# A minibinder on the helical surface of an Arc-like protein

The binder covers a largely hydrophobic surface formed by helices and a connecting loop in an Arc-like DNA binding domain-containing protein from Variovorax boronicumulans. All structures are computed, and each reported effect reflects a prediction of the interface rather than a measurement.

Target: MAKKEIGRPPTAHIPPFGLRLQPELKERIEAASKAAGRSMNAEIVDRLEASFANLDAIRGLEARLMESERAAAKHEMNAIKDRMRSLQYLTTLSAVIEKLPDAFFEDDPKLADLVAEFRGKGNEILETGISQALADLTRFRESISEGVASGRIKVVSQEEADAHRAAKKKT

Starting binder: SLKDVFKELGVDPEGAEPFIKFFEAALERGLSEKEMAFIDKMAEAAKKYGQDEVAKILEAFKKMEKEKKDKN

Each round alters the parent, the best design so far. Residues cited with numbers up to 72 are the binder's; higher numbers are the target's.

## Round 1: p.Leu9Val

Leu9, in binder helix 1, only grazes target Tyr89. Scoring places p.Leu9Val above the parent in predicted binding, and it is carried forward. Valine also grazes Tyr89, while distant binder Arg29 gains a hydrogen bond to the target Phe104 backbone. The local contacts do not explain the gain.

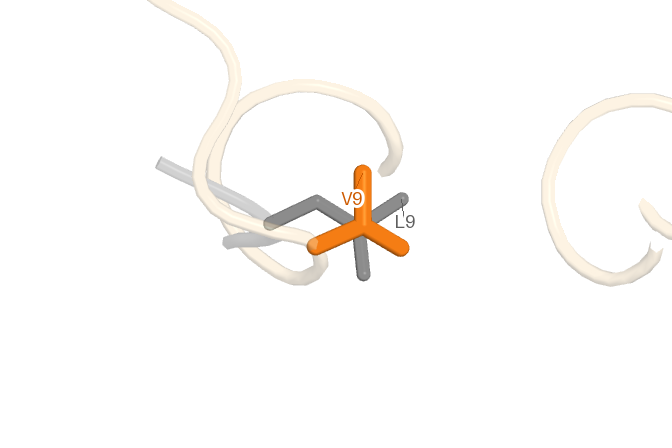
Position 9 in p.Leu9Val, with the old side chain gray and the new orange; target residues, blue in other close-ups, are too distant to appear. These views use one predicted model apiece and draw its polar contacts as dashes; only those that persist from model to model count as bonds in the text.

## Round 2: p.Lys21Tyr

Lys21, in binder helix 2, brushes target Leu114. In the p.Lys21Tyr variant, predicted recognition is far poorer than in the parent. No reliable binding arrangement emerges, and so slight an original contact offers little explanation.

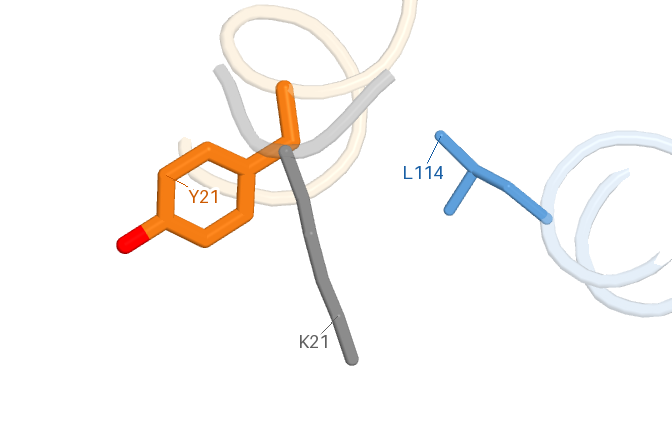
p.Lys21Tyr beside target Leu114.

## Round 3: p.Glu35Asn

Glu35, in binder helix 3, rests against target Phe104. Scoring p.Glu35Asn suggests essentially unchanged binding, and the parent stays. Asparagine meets Leu100 and Asp102, hydrogen bonding to the latter's backbone. The new contacts may simply offset the old.

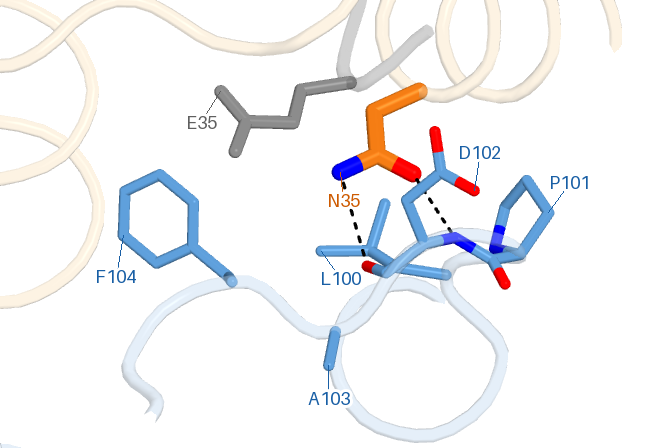
p.Glu35Asn with target Leu100, Asp102 and Phe104.

## Round 4: p.Lys21Met, p.Ala25Trp, p.Met42Phe

In binder helix 2, Lys21 grazes target Leu114, and Ala25 grazes Lys110, Leu111 and Leu114; Met42 in helix 3 contacts Val96. The variant is modelled as a severely compromised binder, with no dependable placement on the target. The added rings may crowd the interface, but no substitution can be singled out.

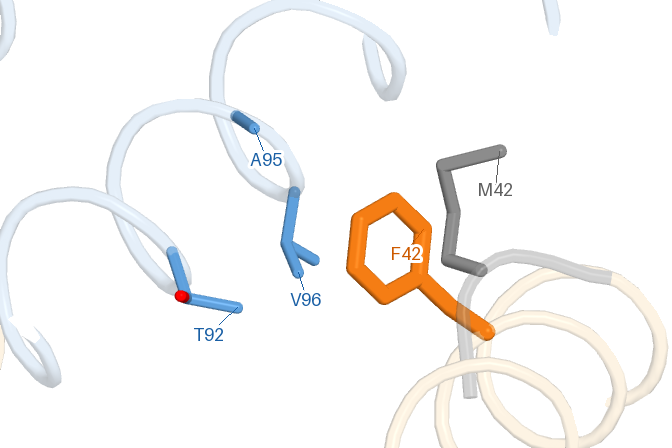
p.Met42Phe with target Thr92, Ala95 and Val96.

## Round 5: p.Arg29Met

Arg29, in binder helix 2, forms a salt bridge with target Asp107, hydrogen bonds to the Phe104 backbone and contacts Asp108 and Leu111. Scoring places p.Arg29Met far below the parent in predicted binding, and its position on the target becomes uncertain. Methionine lacks both charge and hydrogen bond donors, which probably matter beside this acidic loop.

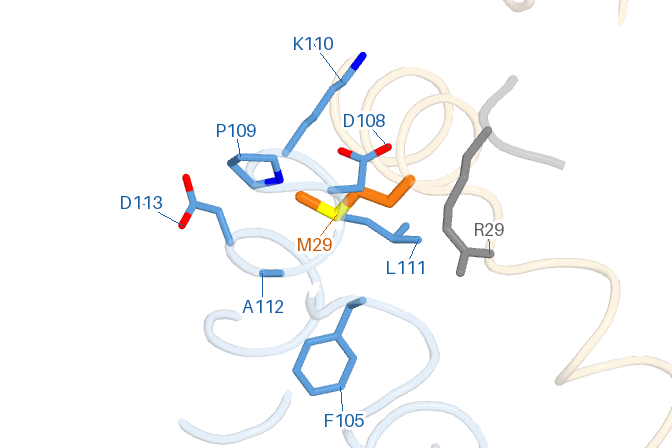
p.Arg29Met overlaid on the parent's pose, near target Phe105, Asp108 and Leu111.

## Round 6: p.Phe38Val

Phe38, in binder helix 3, lies against target Lys99, Leu100 and Pro101. In the p.Phe38Val variant, predicted recognition is poorer. Valine keeps Lys99 and Leu100 but loses Pro101, suggesting that it is too short to cover the end of this target helix.

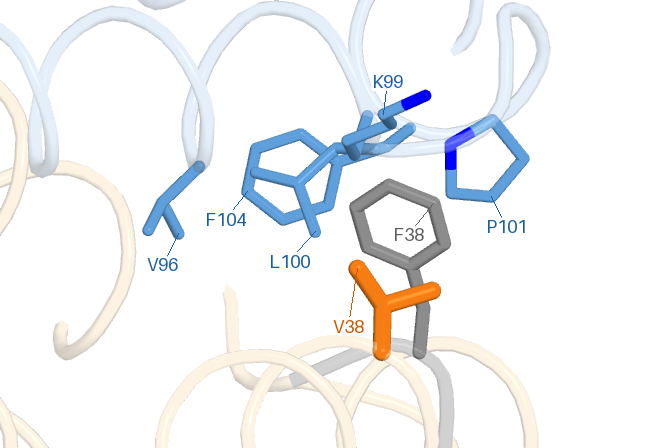
p.Phe38Val with target Lys99, Leu100 and Pro101.

## Round 7: p.Phe19Met

Phe19, in binder helix 2, nestles among target Leu90, Leu93, Ser94, Ile97 and Phe118. Scoring p.Phe19Met suggests much poorer binding. Methionine reaches the same residues, but binder Phe23 and Ile57 lose Leu93. A flexible chain probably fills this pocket less well than a rigid ring.

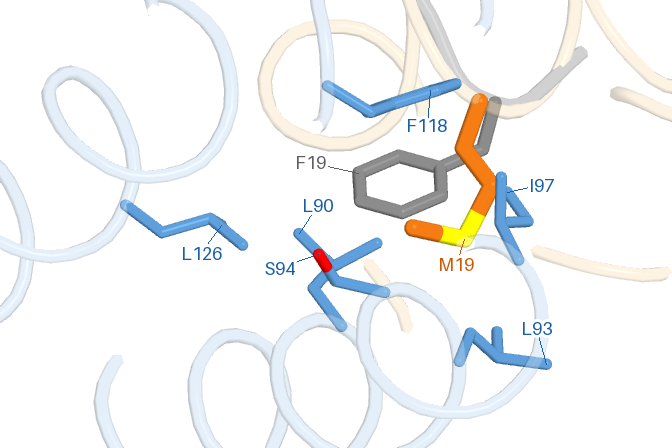
p.Phe19Met with target Leu90, Leu93, Ile97 and Phe118.

## Round 8: p.Phe6Ile, p.Lys21Val, p.Phe23Val

Binder Phe6 (helix 1) and Phe23 (helix 2) both press on target Leu93, while Lys21 brushes Leu114. The variant is predicted to be a badly compromised binder and finds no convincing pose. Lost aromatic packing is a plausible cause, though replacing Lys21 could also contribute.

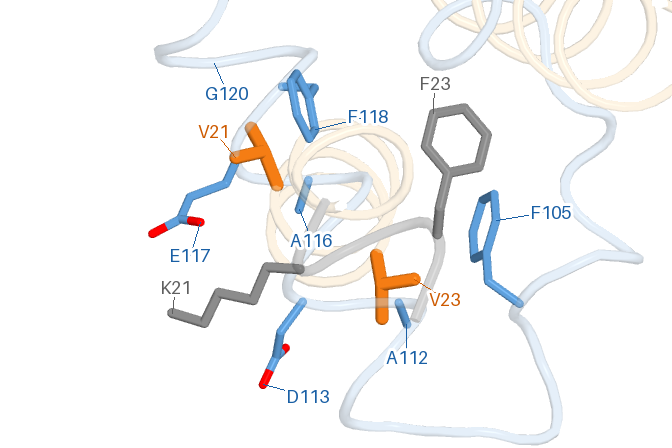
p.Phe23Val and p.Lys21Val overlaid on the parent's pose, near target Phe105, Glu117 and Phe118.

## Round 9: p.Phe6Leu

Here only binder Phe6, a partner of target Leu93, changes. Scoring places p.Phe6Leu below the parent in predicted binding. Leucine scarcely reaches Leu93, and binder Leu58 also loses it, so the ring appears to hold this hydrophobic cluster together.

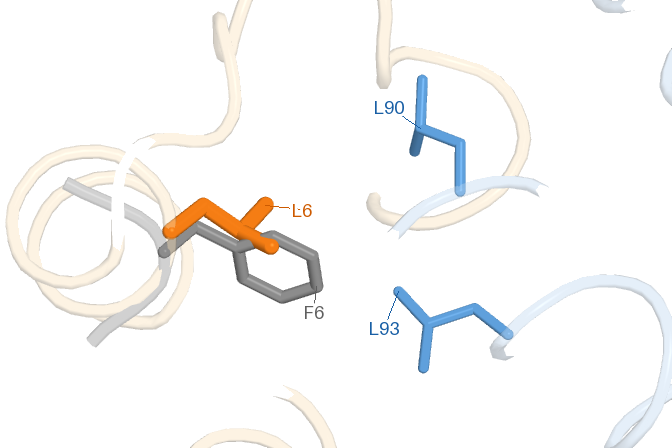
p.Phe6Leu with target Leu90 and Leu93.

## Round 10: p.Phe19Trp

Binder Phe19 occupies the pocket lined by target Leu90, Leu93, Ser94, Ile97 and Phe118. In the p.Phe19Trp variant, predicted recognition improves, making it the new parent. Tryptophan gives up Ile97 but extends to Gly122, Ile125 and Leu126, and hydrogen bonds to Ser94 and the Leu90 backbone. Its larger ring and indole NH seem to suit a roomy, hydrophobic pocket with a polar edge.

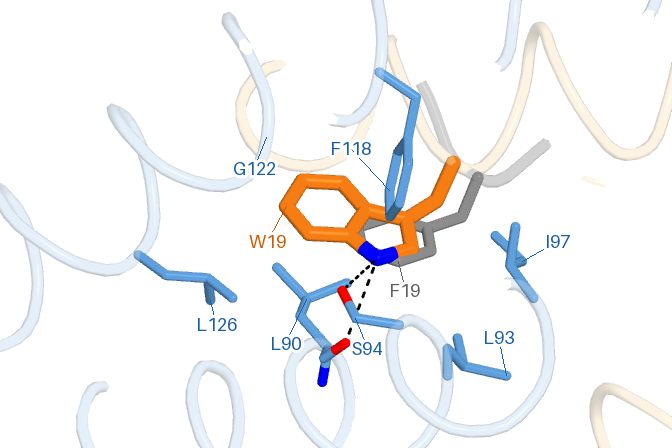
p.Phe19Trp with target Leu90, Ser94, Phe118, Gly122 and Leu126.

## Round 11: p.Gly15Asp, p.Glu35Gln, p.Glu53Asp

Binder Gly15 (helix 2) grazes target Leu90 and Ile125, Glu35 contacts Phe104, and Glu53 (helix 4) leans on and hydrogen bonds to Tyr89. Scoring the combination suggests better binding, and all three are carried forward. Asp15 forms a salt bridge with Arg83. Gln35 contacts Leu100 and Glu106 and hydrogen bonds to Asp108, while Asp53 preserves the Tyr89 interactions. Better charge matching may explain the gain, but individual contributions are unresolved.

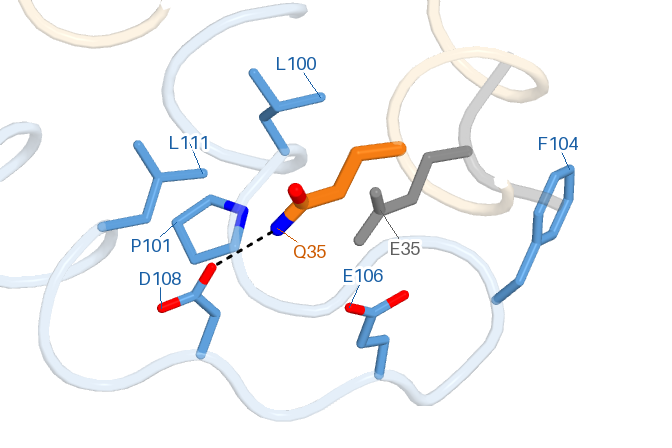
p.Glu35Gln with target Leu100, Glu106 and Asp108.

## Round 12: p.Leu31Ser

Leu31, in the binder loop between helices 2 and 3, rests on target Leu100. Variant p.Leu31Ser is modelled as a greatly compromised binder. Serine makes no stable target contact, binder Trp19 loses Ile97, and Phe22 loses Leu114 and Phe118. The leucine probably braces the neighboring hydrophobic interface.

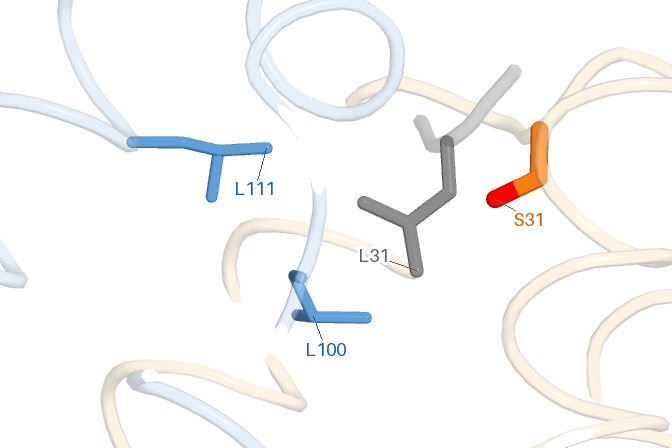
p.Leu31Ser with target Leu100 and Leu111.

## Round 13: p.Trp19Lys, p.Ala25Tyr, p.Phe38Gln

Binder Trp19 fills its pocket, Ala25 touches target Leu114, and Phe38 covers Val96, Lys99, Leu100 and Ala103. Scoring places the variant below the parent in predicted binding. Lys19 keeps Leu93, Phe118 and the Ser94 hydrogen bond but leaves much of the pocket, and Gln38 contacts only Pro101. Tyr25 adds packing and a hydrogen bond to Asp108. Together, the losses at 19 and 38 probably outweigh these additions.

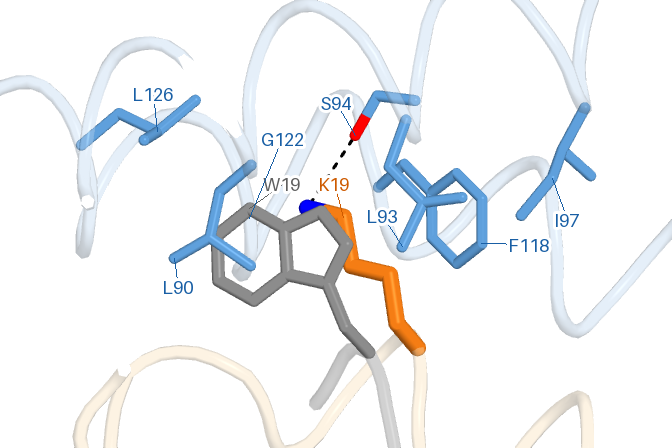
p.Trp19Lys with target Leu93, Ser94 and Phe118.

## Round 14: p.Ala25Met, p.Phe38Val, p.Met42Leu

Binder Ala25 contacts target Leu114, Phe38 spans Val96 to Ala103, and Met42 meets Val96. In this variant, predicted recognition is far poorer. Met25 still touches Leu114 and Leu42 adds Leu100, but Val38 retains only Leu100. Round 6 suggests that p.Phe38Val contributes to the decline, though the others may too.

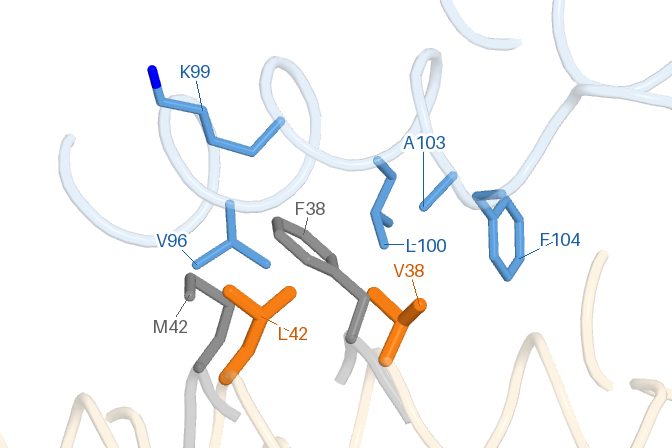
p.Phe38Val and p.Met42Leu with target Val96, Lys99, Leu100 and Ala103.

## Round 15: p.Ala26Gln

Ala26, in binder helix 2, lightly touches target Leu111. Scoring p.Ala26Gln suggests much poorer binding. Glutamine gains no contact, while binder Phe22 loses Leu111 and Phe118, and Trp19 loses Ile97. The longer polar side chain may prevent the helix from seating closely.

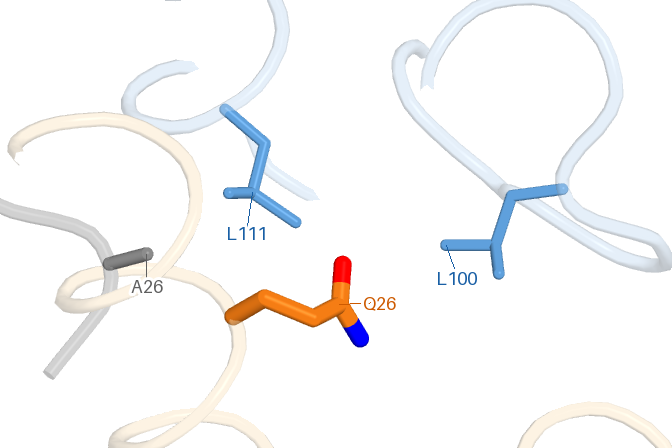
p.Ala26Gln with target Leu100 and Leu111.

## Round 16: p.Asp15Met, p.Pro18Leu, p.Phe38Leu

Binder Asp15 pairs with target Arg83, Pro18 in helix 2 contacts Phe118, Lys121 and Ile125, and Phe38 covers Val96, Lys99, Leu100 and Ala103. The variant is predicted to be a severely compromised binder, with no trustworthy docking arrangement. A charge and two rings disappear together, so the cause cannot be assigned.

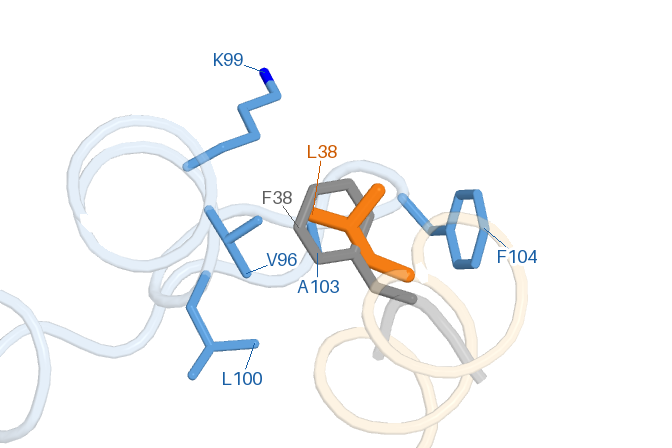
p.Phe38Leu overlaid on the parent's pose, with target Val96, Lys99, Leu100 and Ala103.

## The resulting design

The best design comes from round 11 and carries p.Leu9Val, p.Gly15Asp, p.Phe19Trp, p.Glu35Gln and p.Glu53Asp. Its interface is confidently modelled, and its predicted binding is far better than that of the starting design.

Final binder: SLKDVFKEVGVDPEDAEPWIKFFEAALERGLSEKQMAFIDKMAEAAKKYGQDDVAKILEAFKKMEKEKKDKN

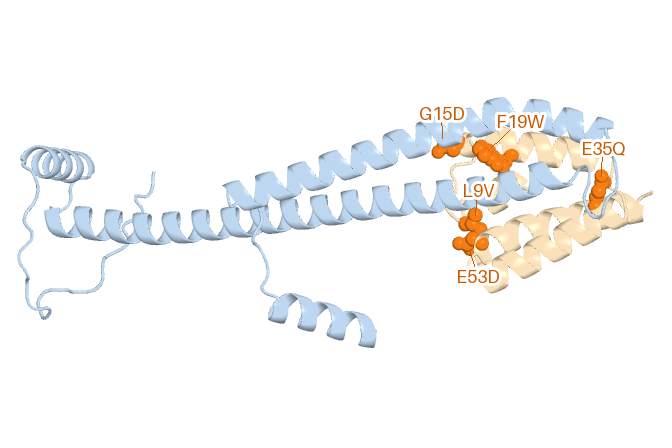
The final complex, with the target pale blue, the binder pale orange and side chains that differ from the start as orange spheres.

## What the target asks of a binder

The predictions favor an aromatic center. Tryptophan at binder position 19 fills the pocket around target Leu90, Leu93 and Phe118 while hydrogen bonding to Ser94. Phe6 covers Leu93, and Phe38 and Leu31 cover the region around Leu100. Binder Phe22, never varied, and Phe23, never varied alone, extend this packing to target Ile97.

At the edges, the models favor complementary polar groups, especially binder Arg29 beside the target's acidic loop. Asp15 opposite target Arg83, Gln35 near Asp108 and Asp53 on Tyr89 are supported only as a set.

The predictions argue against smaller side chains at binder positions 6, 19 and 38, serine at 31, methionine at 29, and glutamine in place of the compact Ala26. Lys21 is also best retained: despite its slight contact, every variant replacing it loses a reliable pose.